The surface covered by the binder is a patch of short helical stretches and loops, mixing hydrophobic and polar side chains, in the C-terminal part of an IrrE N-terminal-like domain-containing protein. The binder is a nanobody, numbered sequentially along its chain and not by an antibody scheme. All structures and outcomes here are computed, not measured, with each mutation judged from a predicted complex and the scoring of its interface.

Target sequence: MYHPWRHARDLGLAIEFVNGLRPRGTYAAGLVQIRAGLSQRERRVVLAHEIVHCERGDDGIACSRWHLQKRERAVHLTAARRLLPIEEIIAAQHEPDPAIALWVDDYTLALRMRHLDPHERRQLDLATDEWRIA

Starting nanobody: QVQLQESGGGLVQPGGSLRLSCIASGRTSSLSTMGWFRQVPGKERTFVSGIHLSLGYPYYVNSVKGRFTISRDRAKNTVYLQMNSLKPEDTAVYYCAALDHARERIYWGQGTQVTVSS

Modelled complex:
Amino acid sequence: MYHPWRHARDLGLAIEFVNGLRPRGTYAAGLVQIRAGLSQRERRVVLAHEIVHCERGDDGIACSRWHLQKRERAVHLTAARRLLPIEEIIAAQHEPDPAIALWVDDYTLALRMRHLDPHERRQLDLATDEWRIA
Amino acid sequence: QVQLQESGGGLVQPGGSLRLSCIASGRTSSLSTMGWFRQVPGKERTFVSGIHLSLGYPYYVNSVKGRFTISRDRAKNTVYLQMNSLKPEDTAVYYCAALDHARERIYWGQGTQVTVSS
């Protein structure tokens, strides 16, 4: 299981909770800021997202707003793949609320599900074969 | 405990389209997957398409990929099967099914006839 809080510690990141932060999270110069008042599931997702920015070296880098939006989607998908390995999705597939069981939000789960590769699709399809034969 | 009501079957010419609906009622909170099976007289019921209600992930038997689209409306506990480019081979009774994995139980609708003939 991916543990973003441990990963942030291993990277030497400082984490700060900020009232009224306009985005849900930010990264710059070894500091992750997370909007105060988010749920624990939301905080986990936000931290995983900002760790990817750290790894990419995105702090203080000037880019167009168009490129920044593209970057945010790619960054979040990278985080979603870490938060949601296909094996854990398969284990949670029959939960009434899989996002709760997987400790993510609905958006992150939906994004992950739209970007399954062919191998992952095959794994998920095989996991449901008994239902299909009935 | 769970009741399934299908609608939308009928007679259509080859190449035509139909849209099946299935509404789940009763104790639906434990349902994880809903979908469609079909049965030709004298043969076993076979899988057509399913969708994870919470995940939104659709899946299909190969013979209907590209022609059929399953979708769900979580607020209405309803699944739909849009059937396009229908072939005579698609003629069958179509049954809605809902999986309660925790109770290891599948609930079945009463079926709706789909007939594709010239």

In the starting model, the nanobody's CDR2 lies across the target's Ile89, Gln93, Pro98, Leu109, Met113, Leu116 and Leu124. CDR1 and CDR3 meet the target's His94 and, with framework residues Phe37 and Phe47, surround its Trp131. In what follows, mutated positions always belong to the nanobody, and the residues they touch to the target.

The first variant, S54G, removes a CDR2 serine that rests on Pro98 and hydrogen-bonds to the backbone of Pro96. It scores far above the starting design and becomes the running best. Gly54 only grazes the target, but the nanobody's Arg74 now bonds to the Pro96 backbone and its Tyr59 to Trp131. Glycine's small size and flexibility may let the loop settle better beside the prolines.

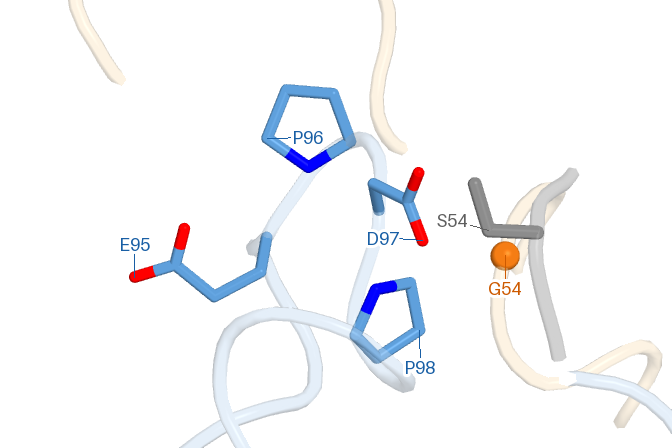
S54G beside target residues Glu95 to Pro98, with the old side chain gray, the new one orange and the target's residues blue. Dashes in these pictures mark polar contacts in a single prediction; the discussion ignores those that don't recur across predictions.

L31W and Y59F change a CDR1 leucine that brushes Pro96 and a CDR2 tyrosine that touches Thr128, Trp131 and Arg132. The variant scores about level with the running best and is not kept. Trp31 remains peripheral, while Phe59 holds on to Thr128 and Trp131, suggesting that the ring can serve here without the hydroxyl's bond to Trp131.

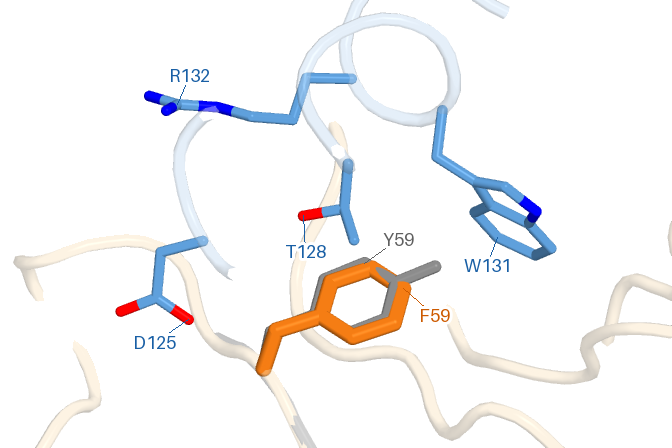
Y59F with target residues Asp125, Thr128, Trp131 and Arg132.

The same tyrosine mutation, Y59F, is next paired with G54F, at the glycine that skims Pro96, Pro98 and Leu109. This variant comes out behind in the prediction. Phe54 lies against His94, Glu95 and both prolines, but the nanobody loses the bond from Arg74 and the contact of its Leu55 with Leu109. Since Y59F was tolerated before, the likelier cause is bulk at position 54 displacing the loop.

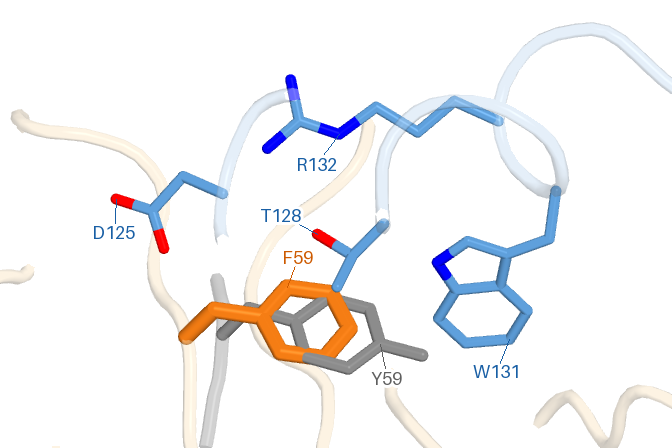
Y59F, from the variant that also carries G54F, near the target's Thr128 and Trp131.

L99M replaces a CDR3 leucine that sits against Trp131. The modelled interaction is essentially unchanged, and the running best stands. Methionine meets the same tryptophan, so either flexible hydrophobic side chain seems to fit.

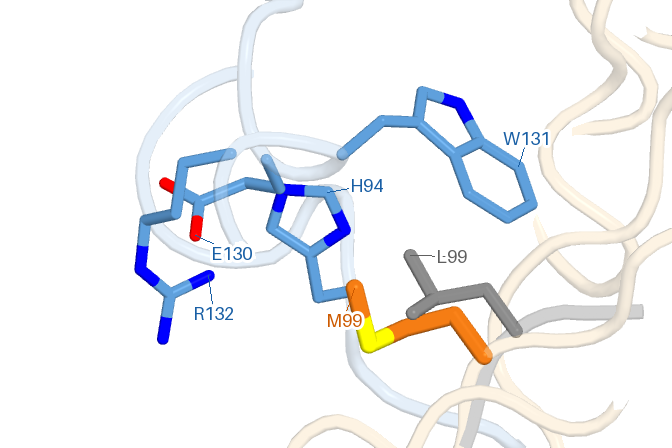
L99M with the target's His94, Glu130, Trp131 and Arg132.

S32H and L55I alter a CDR1 serine touching His94 and the CDR2 leucine nestled among Ile89, Gln93, Pro98, Leu109 and Met113. Together they underperform by a wide margin in silico. His32 still meets His94, but Ile55 no longer reaches Ile89 or Leu109. Branching nearer the backbone may keep isoleucine from filling this hydrophobic hollow, although the histidine could share the blame.

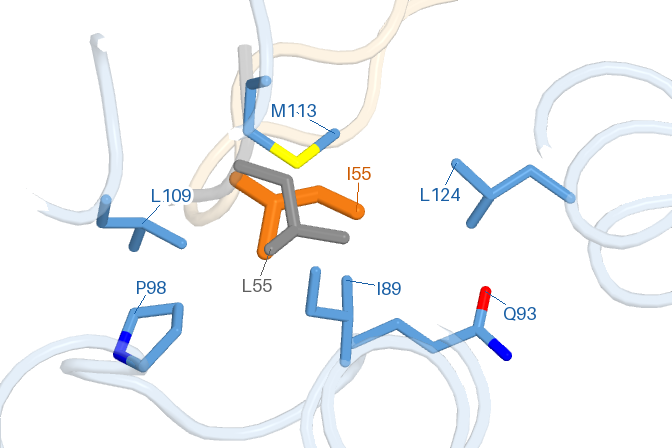
L55I among the target's Ile89, Gln93, Pro98, Leu109, Met113 and Leu124.

S29A and G35S affect CDR1 residues in only glancing contact with Pro96 and Trp131, respectively. The modelled interaction gets weaker. The new residues are just as marginal, but the nanobody's Phe37 loses its contact with Trp131, and its Tyr59 the hydrogen bond to it. A side chain at position 35 might disturb the tryptophan's surroundings, though the two mutations are not separated.

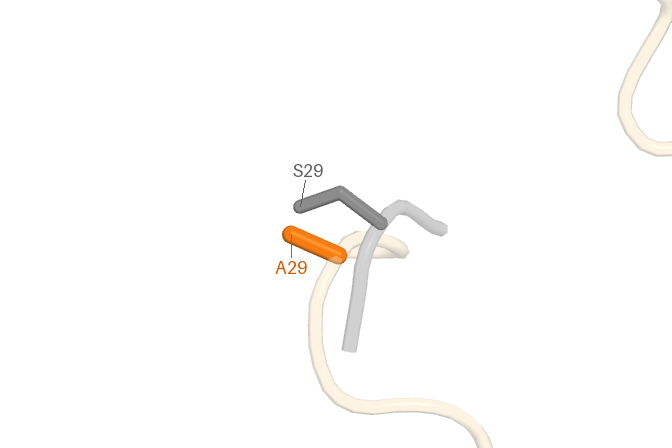
S29A, with no target residue close enough to be drawn.

S30N and L31V change neighbouring CDR1 residues that lightly touch Pro96. The variant comes out neither ahead nor behind in the prediction and is set aside. Neither new residue keeps a consistent contact, so this stretch probably contributes little.

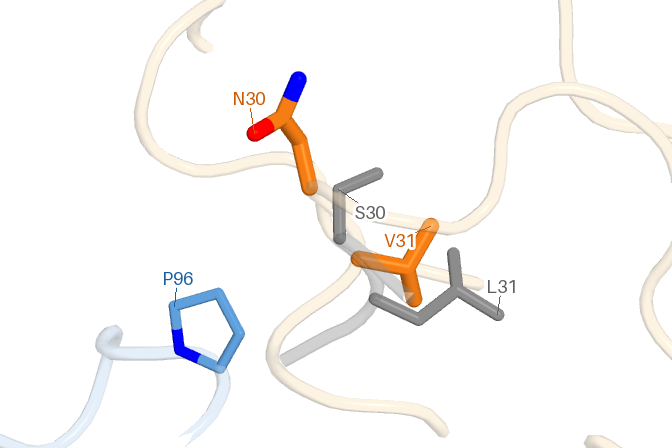
S30N and L31V near the target's Pro96.

H101L replaces the CDR3 histidine that leans on His94. The result scores far below the running best. Leucine still touches His94, while the nanobody's His52 slips off Thr128 and its Tyr59 loses packing against Trp131 and Arg132. A flat, polar ring may position the binder in a way leucine cannot, but the local contacts do not explain so large a drop.

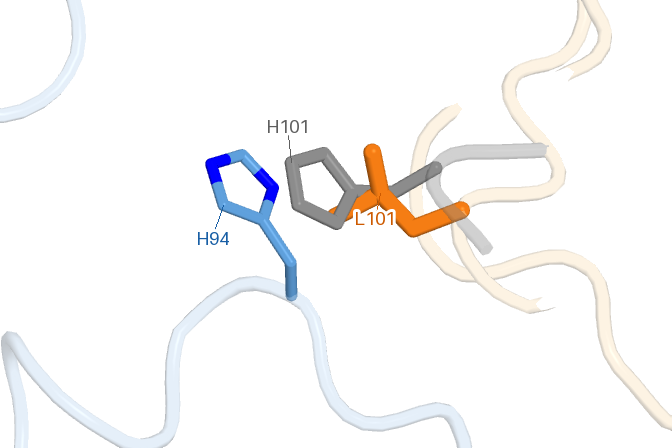
H101L beside the target's His94.

S29Y and Y57D combine a change at the serine near Pro96 with one at a CDR2 tyrosine that covers Met113, Leu116 and Leu124 and hydrogen-bonds to Asp125 and the Arg121 backbone. The variant falls far behind in the prediction. No reliable binding geometry emerges, so there are no new contacts to read. Aspartate would plausibly uncover the hydrophobic patch and repel Asp125, though a contribution from Tyr29 cannot be excluded.

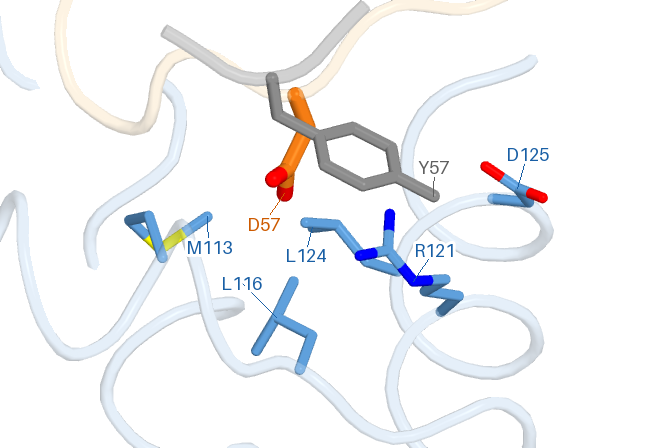
Y57D laid onto the earlier design's pose, with the target's Met113, Leu116, Arg121, Leu124 and Asp125.

S32N, at the serine against His94, is combined with L99M, at the leucine against Trp131. The pair outperforms the running best in silico, and both mutations are carried forward. Asn32 keeps His94 and hydrogen-bonds to Glu130, while Met99 touches Glu130 as well as Trp131. Because L99M alone made no difference, the gain probably depends on the asparagine, whose amide reaches further than a serine hydroxyl, perhaps with help from the methionine.

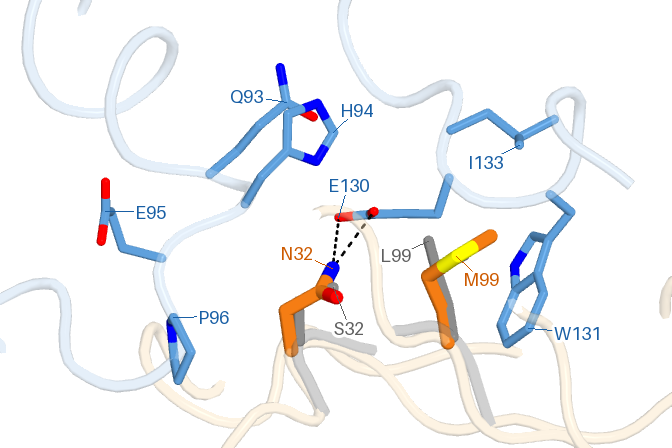
S32N and L99M with target residues including His94, Glu130 and Trp131.

T33W and A97N replace small residues touching Trp131: a CDR1 threonine that also hydrogen-bonds to Glu130, and a CDR3 alanine. The variant scores far below the running best. The prediction cannot place the nanobody with confidence, possibly because one or both larger side chains take up the space that Trp131 needs.

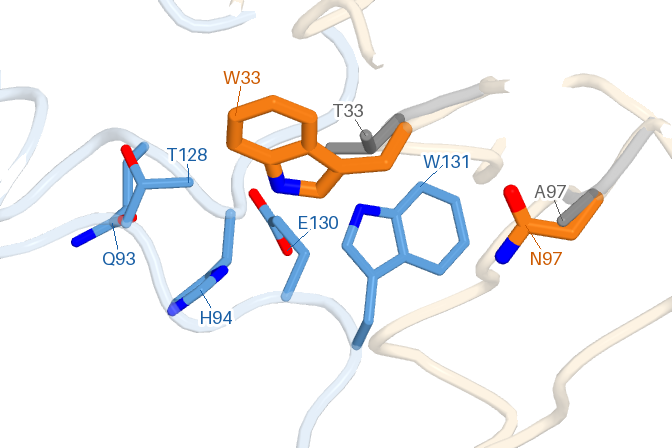
T33W and A97N laid onto the earlier design's pose, near the target's Thr128, Glu130 and Trp131.

Y59V and A97Q alter the tyrosine that now touches Thr128 and bonds to Trp131, along with the alanine beside that tryptophan. Here the modelled interaction weakens. Val59 retains Trp131 but gives up the hydrogen bond and Thr128, and Gln97 hardly engages the tryptophan. Either the missing ring or the longer polar side chain could be responsible.

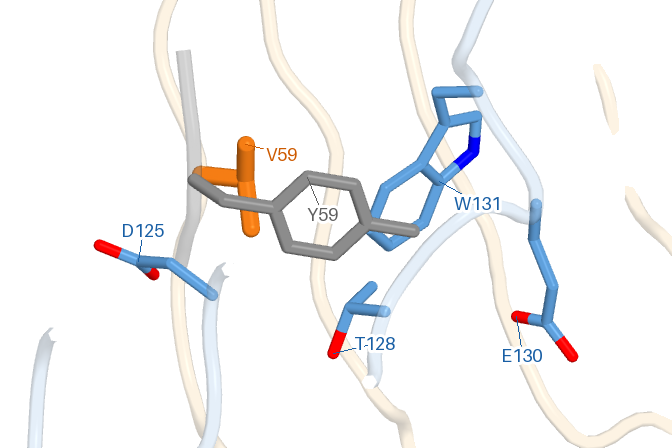
Y59V with the target's Asp125, Thr128, Glu130 and Trp131.

H52K and E104K replace a CDR2 histidine hydrogen-bonded to Thr128, Glu130 and the Gln93 backbone, and a CDR3 glutamate resting on Ile133. This variant comes out ahead in the prediction and becomes the running best. Lys52 forms a salt bridge with Glu130, bonds to Gln93 and Thr128, and extends to Leu124, while the nanobody's Tyr59 gains a bond to Glu130. Lys104 only brushes Ile133. The contacts point to Lys52, whose charge complements Glu130, but the charge reversal at position 104 may also help.

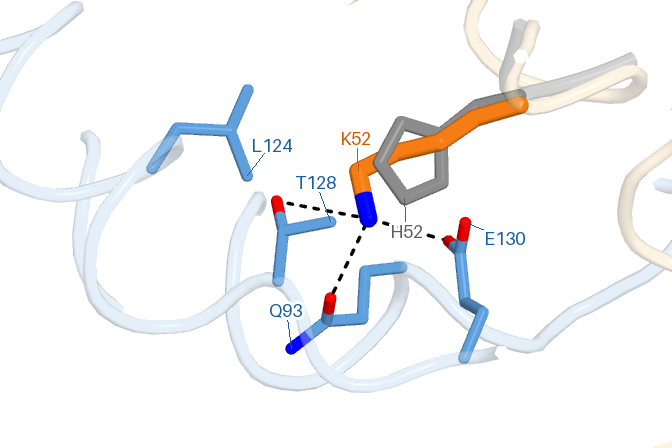
H52K among the target's Gln93, Leu124, Thr128 and Glu130.

T28I, at a CDR1 threonine with no persistent target contact, accompanies L55I, at the leucine in the hydrophobic hollow. The variant underperforms in silico. Ile28 stays clear of the interface, whereas Ile55 keeps only Pro98 and Met113. Both variants carrying Ile55 lose Ile89 and Leu109, which strengthens the inference that leucine's shape matters.

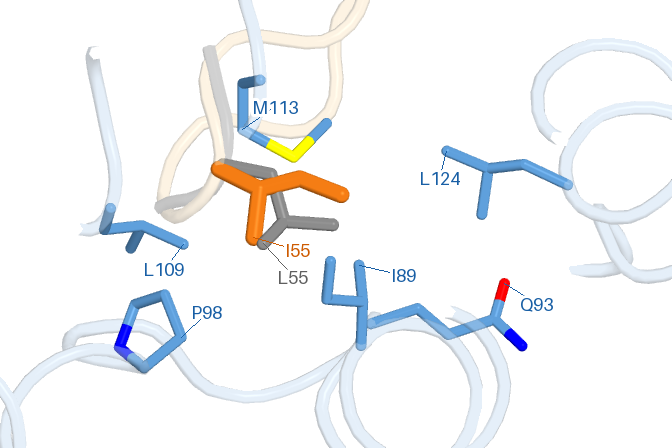
L55I, from the variant that also carries T28I, with the target's Ile89, Gln93, Pro98, Leu109 and Met113.

Y57E on its own replaces the tyrosine that spans Met113, Leu116 and Leu124 and bonds to Asp125. It scores below the running best. Glu57 gains a salt bridge with Arg121 and still touches Met113 and Leu124, but loses Leu116 and the Asp125 bond. The ion pair apparently cannot make up for the aromatic cover and the hydroxyl, in keeping with the earlier aspartate variant.

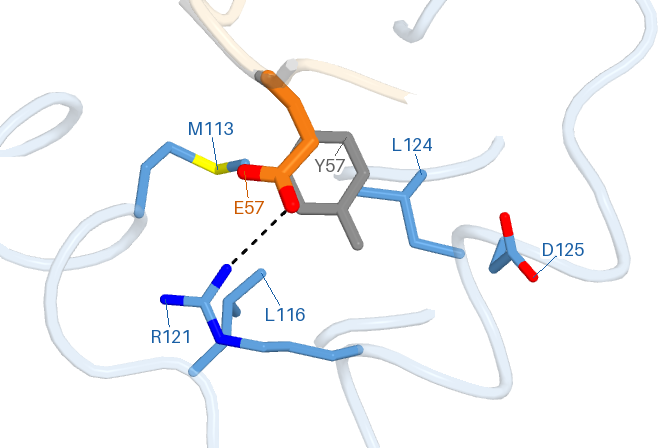
Y57E with the target's Met113, Leu116, Arg121, Leu124 and Asp125.

S29L and T33A change the serine at the edge of Pro96 and the threonine that touches Trp131 and bonds to Glu130. The modelled interaction stays about the same, and neither is adopted. Leu29 remains peripheral, and Ala33 preserves the packing against Glu130 and Trp131 without the hydrogen bond. Small size may therefore matter more at position 33 than the hydroxyl does.

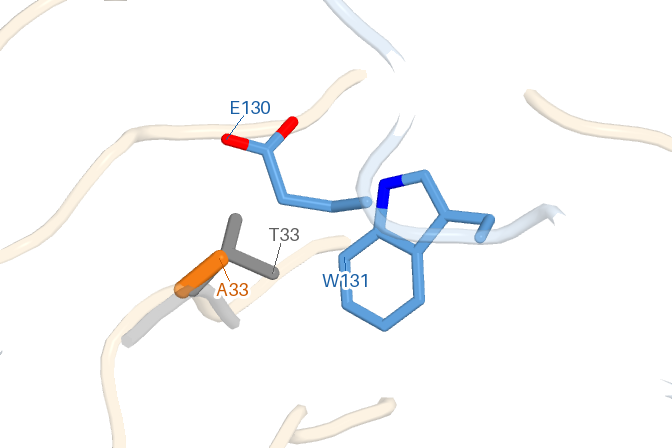
T33A beside the target's Glu130 and Trp131.

K52R exchanges the lysine that engages Gln93, Leu124, Thr128 and Glu130 for another basic residue. The variant comes out behind in the prediction. Arginine retains the salt bridge and the Gln93 bond and reaches the Leu124 backbone, but loses Thr128 and the close packing against Leu124 and Glu130. Charge alone seems insufficient, and the slimmer lysine probably fits better.

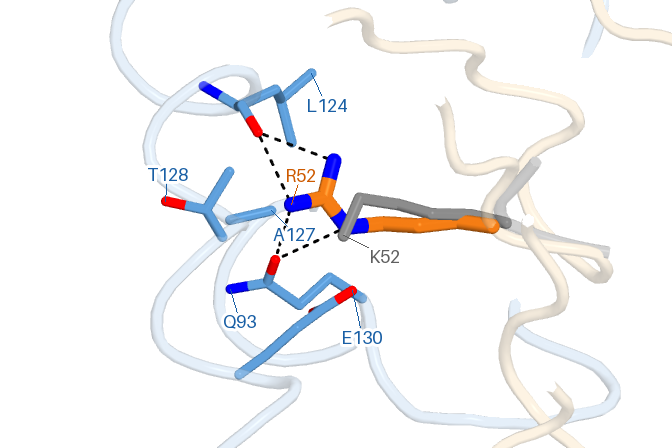
K52R with the target's Gln93, Leu124, Ala127, Thr128 and Glu130.

The best design overall carries S32N, H52K, S54G, L99M and E104K. It scores far above the starting nanobody, and its interface is predicted with confidence.

Final nanobody: QVQLQESGGGLVQPGGSLRLSCIASGRTSSLNTMGWFRQVPGKERTFVSGIKLGLGYPYYVNSVKGRFTISRDRAKNTVYLQMNSLKPEDTAVYYCAAMDHARKRIYWGQGTQVTVSS

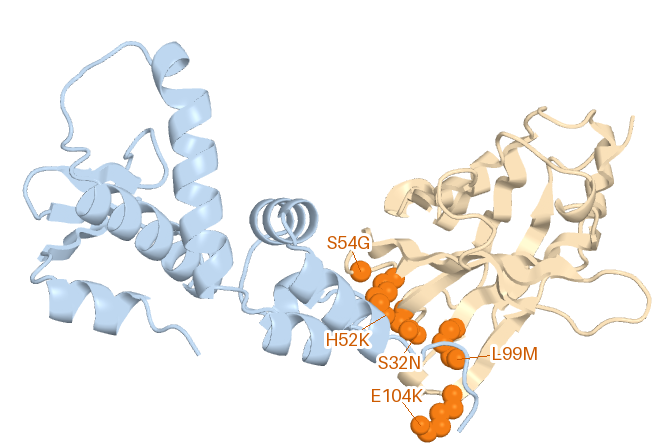
The whole final complex, with the target pale blue, the nanobody pale orange and the side chains that differ from the start as orange spheres.

Against this target, the predictions favor an interface carried largely by CDR2: glycine at position 54 beside the target's prolines, leucine at 55 reaching Ile89 and Leu109, tyrosine at 57 covering Met113, Leu116 and Leu124 while bonding to Asp125, and an aromatic ring at 59. Near the target's Glu130 they favor lysine at 52 and asparagine at 32, though each arrived with a second mutation and the Asn32 bond to Glu130 is absent from the final model. Histidine at 101 is preferred against His94. The target's Trp131 appears best enclosed by the nanobody's Phe37, Phe47, Ile106 and a leucine or methionine at 99, with small residues at 33, 35 and 97. Positions 28 to 31 make little contact and offer no evident gain. The predictions disfavor acidic residues at 57, arginine at 52 and leucine at 101 and, on the less direct evidence of paired mutations, isoleucine at 55, bulk at 54 and crowding around Trp131.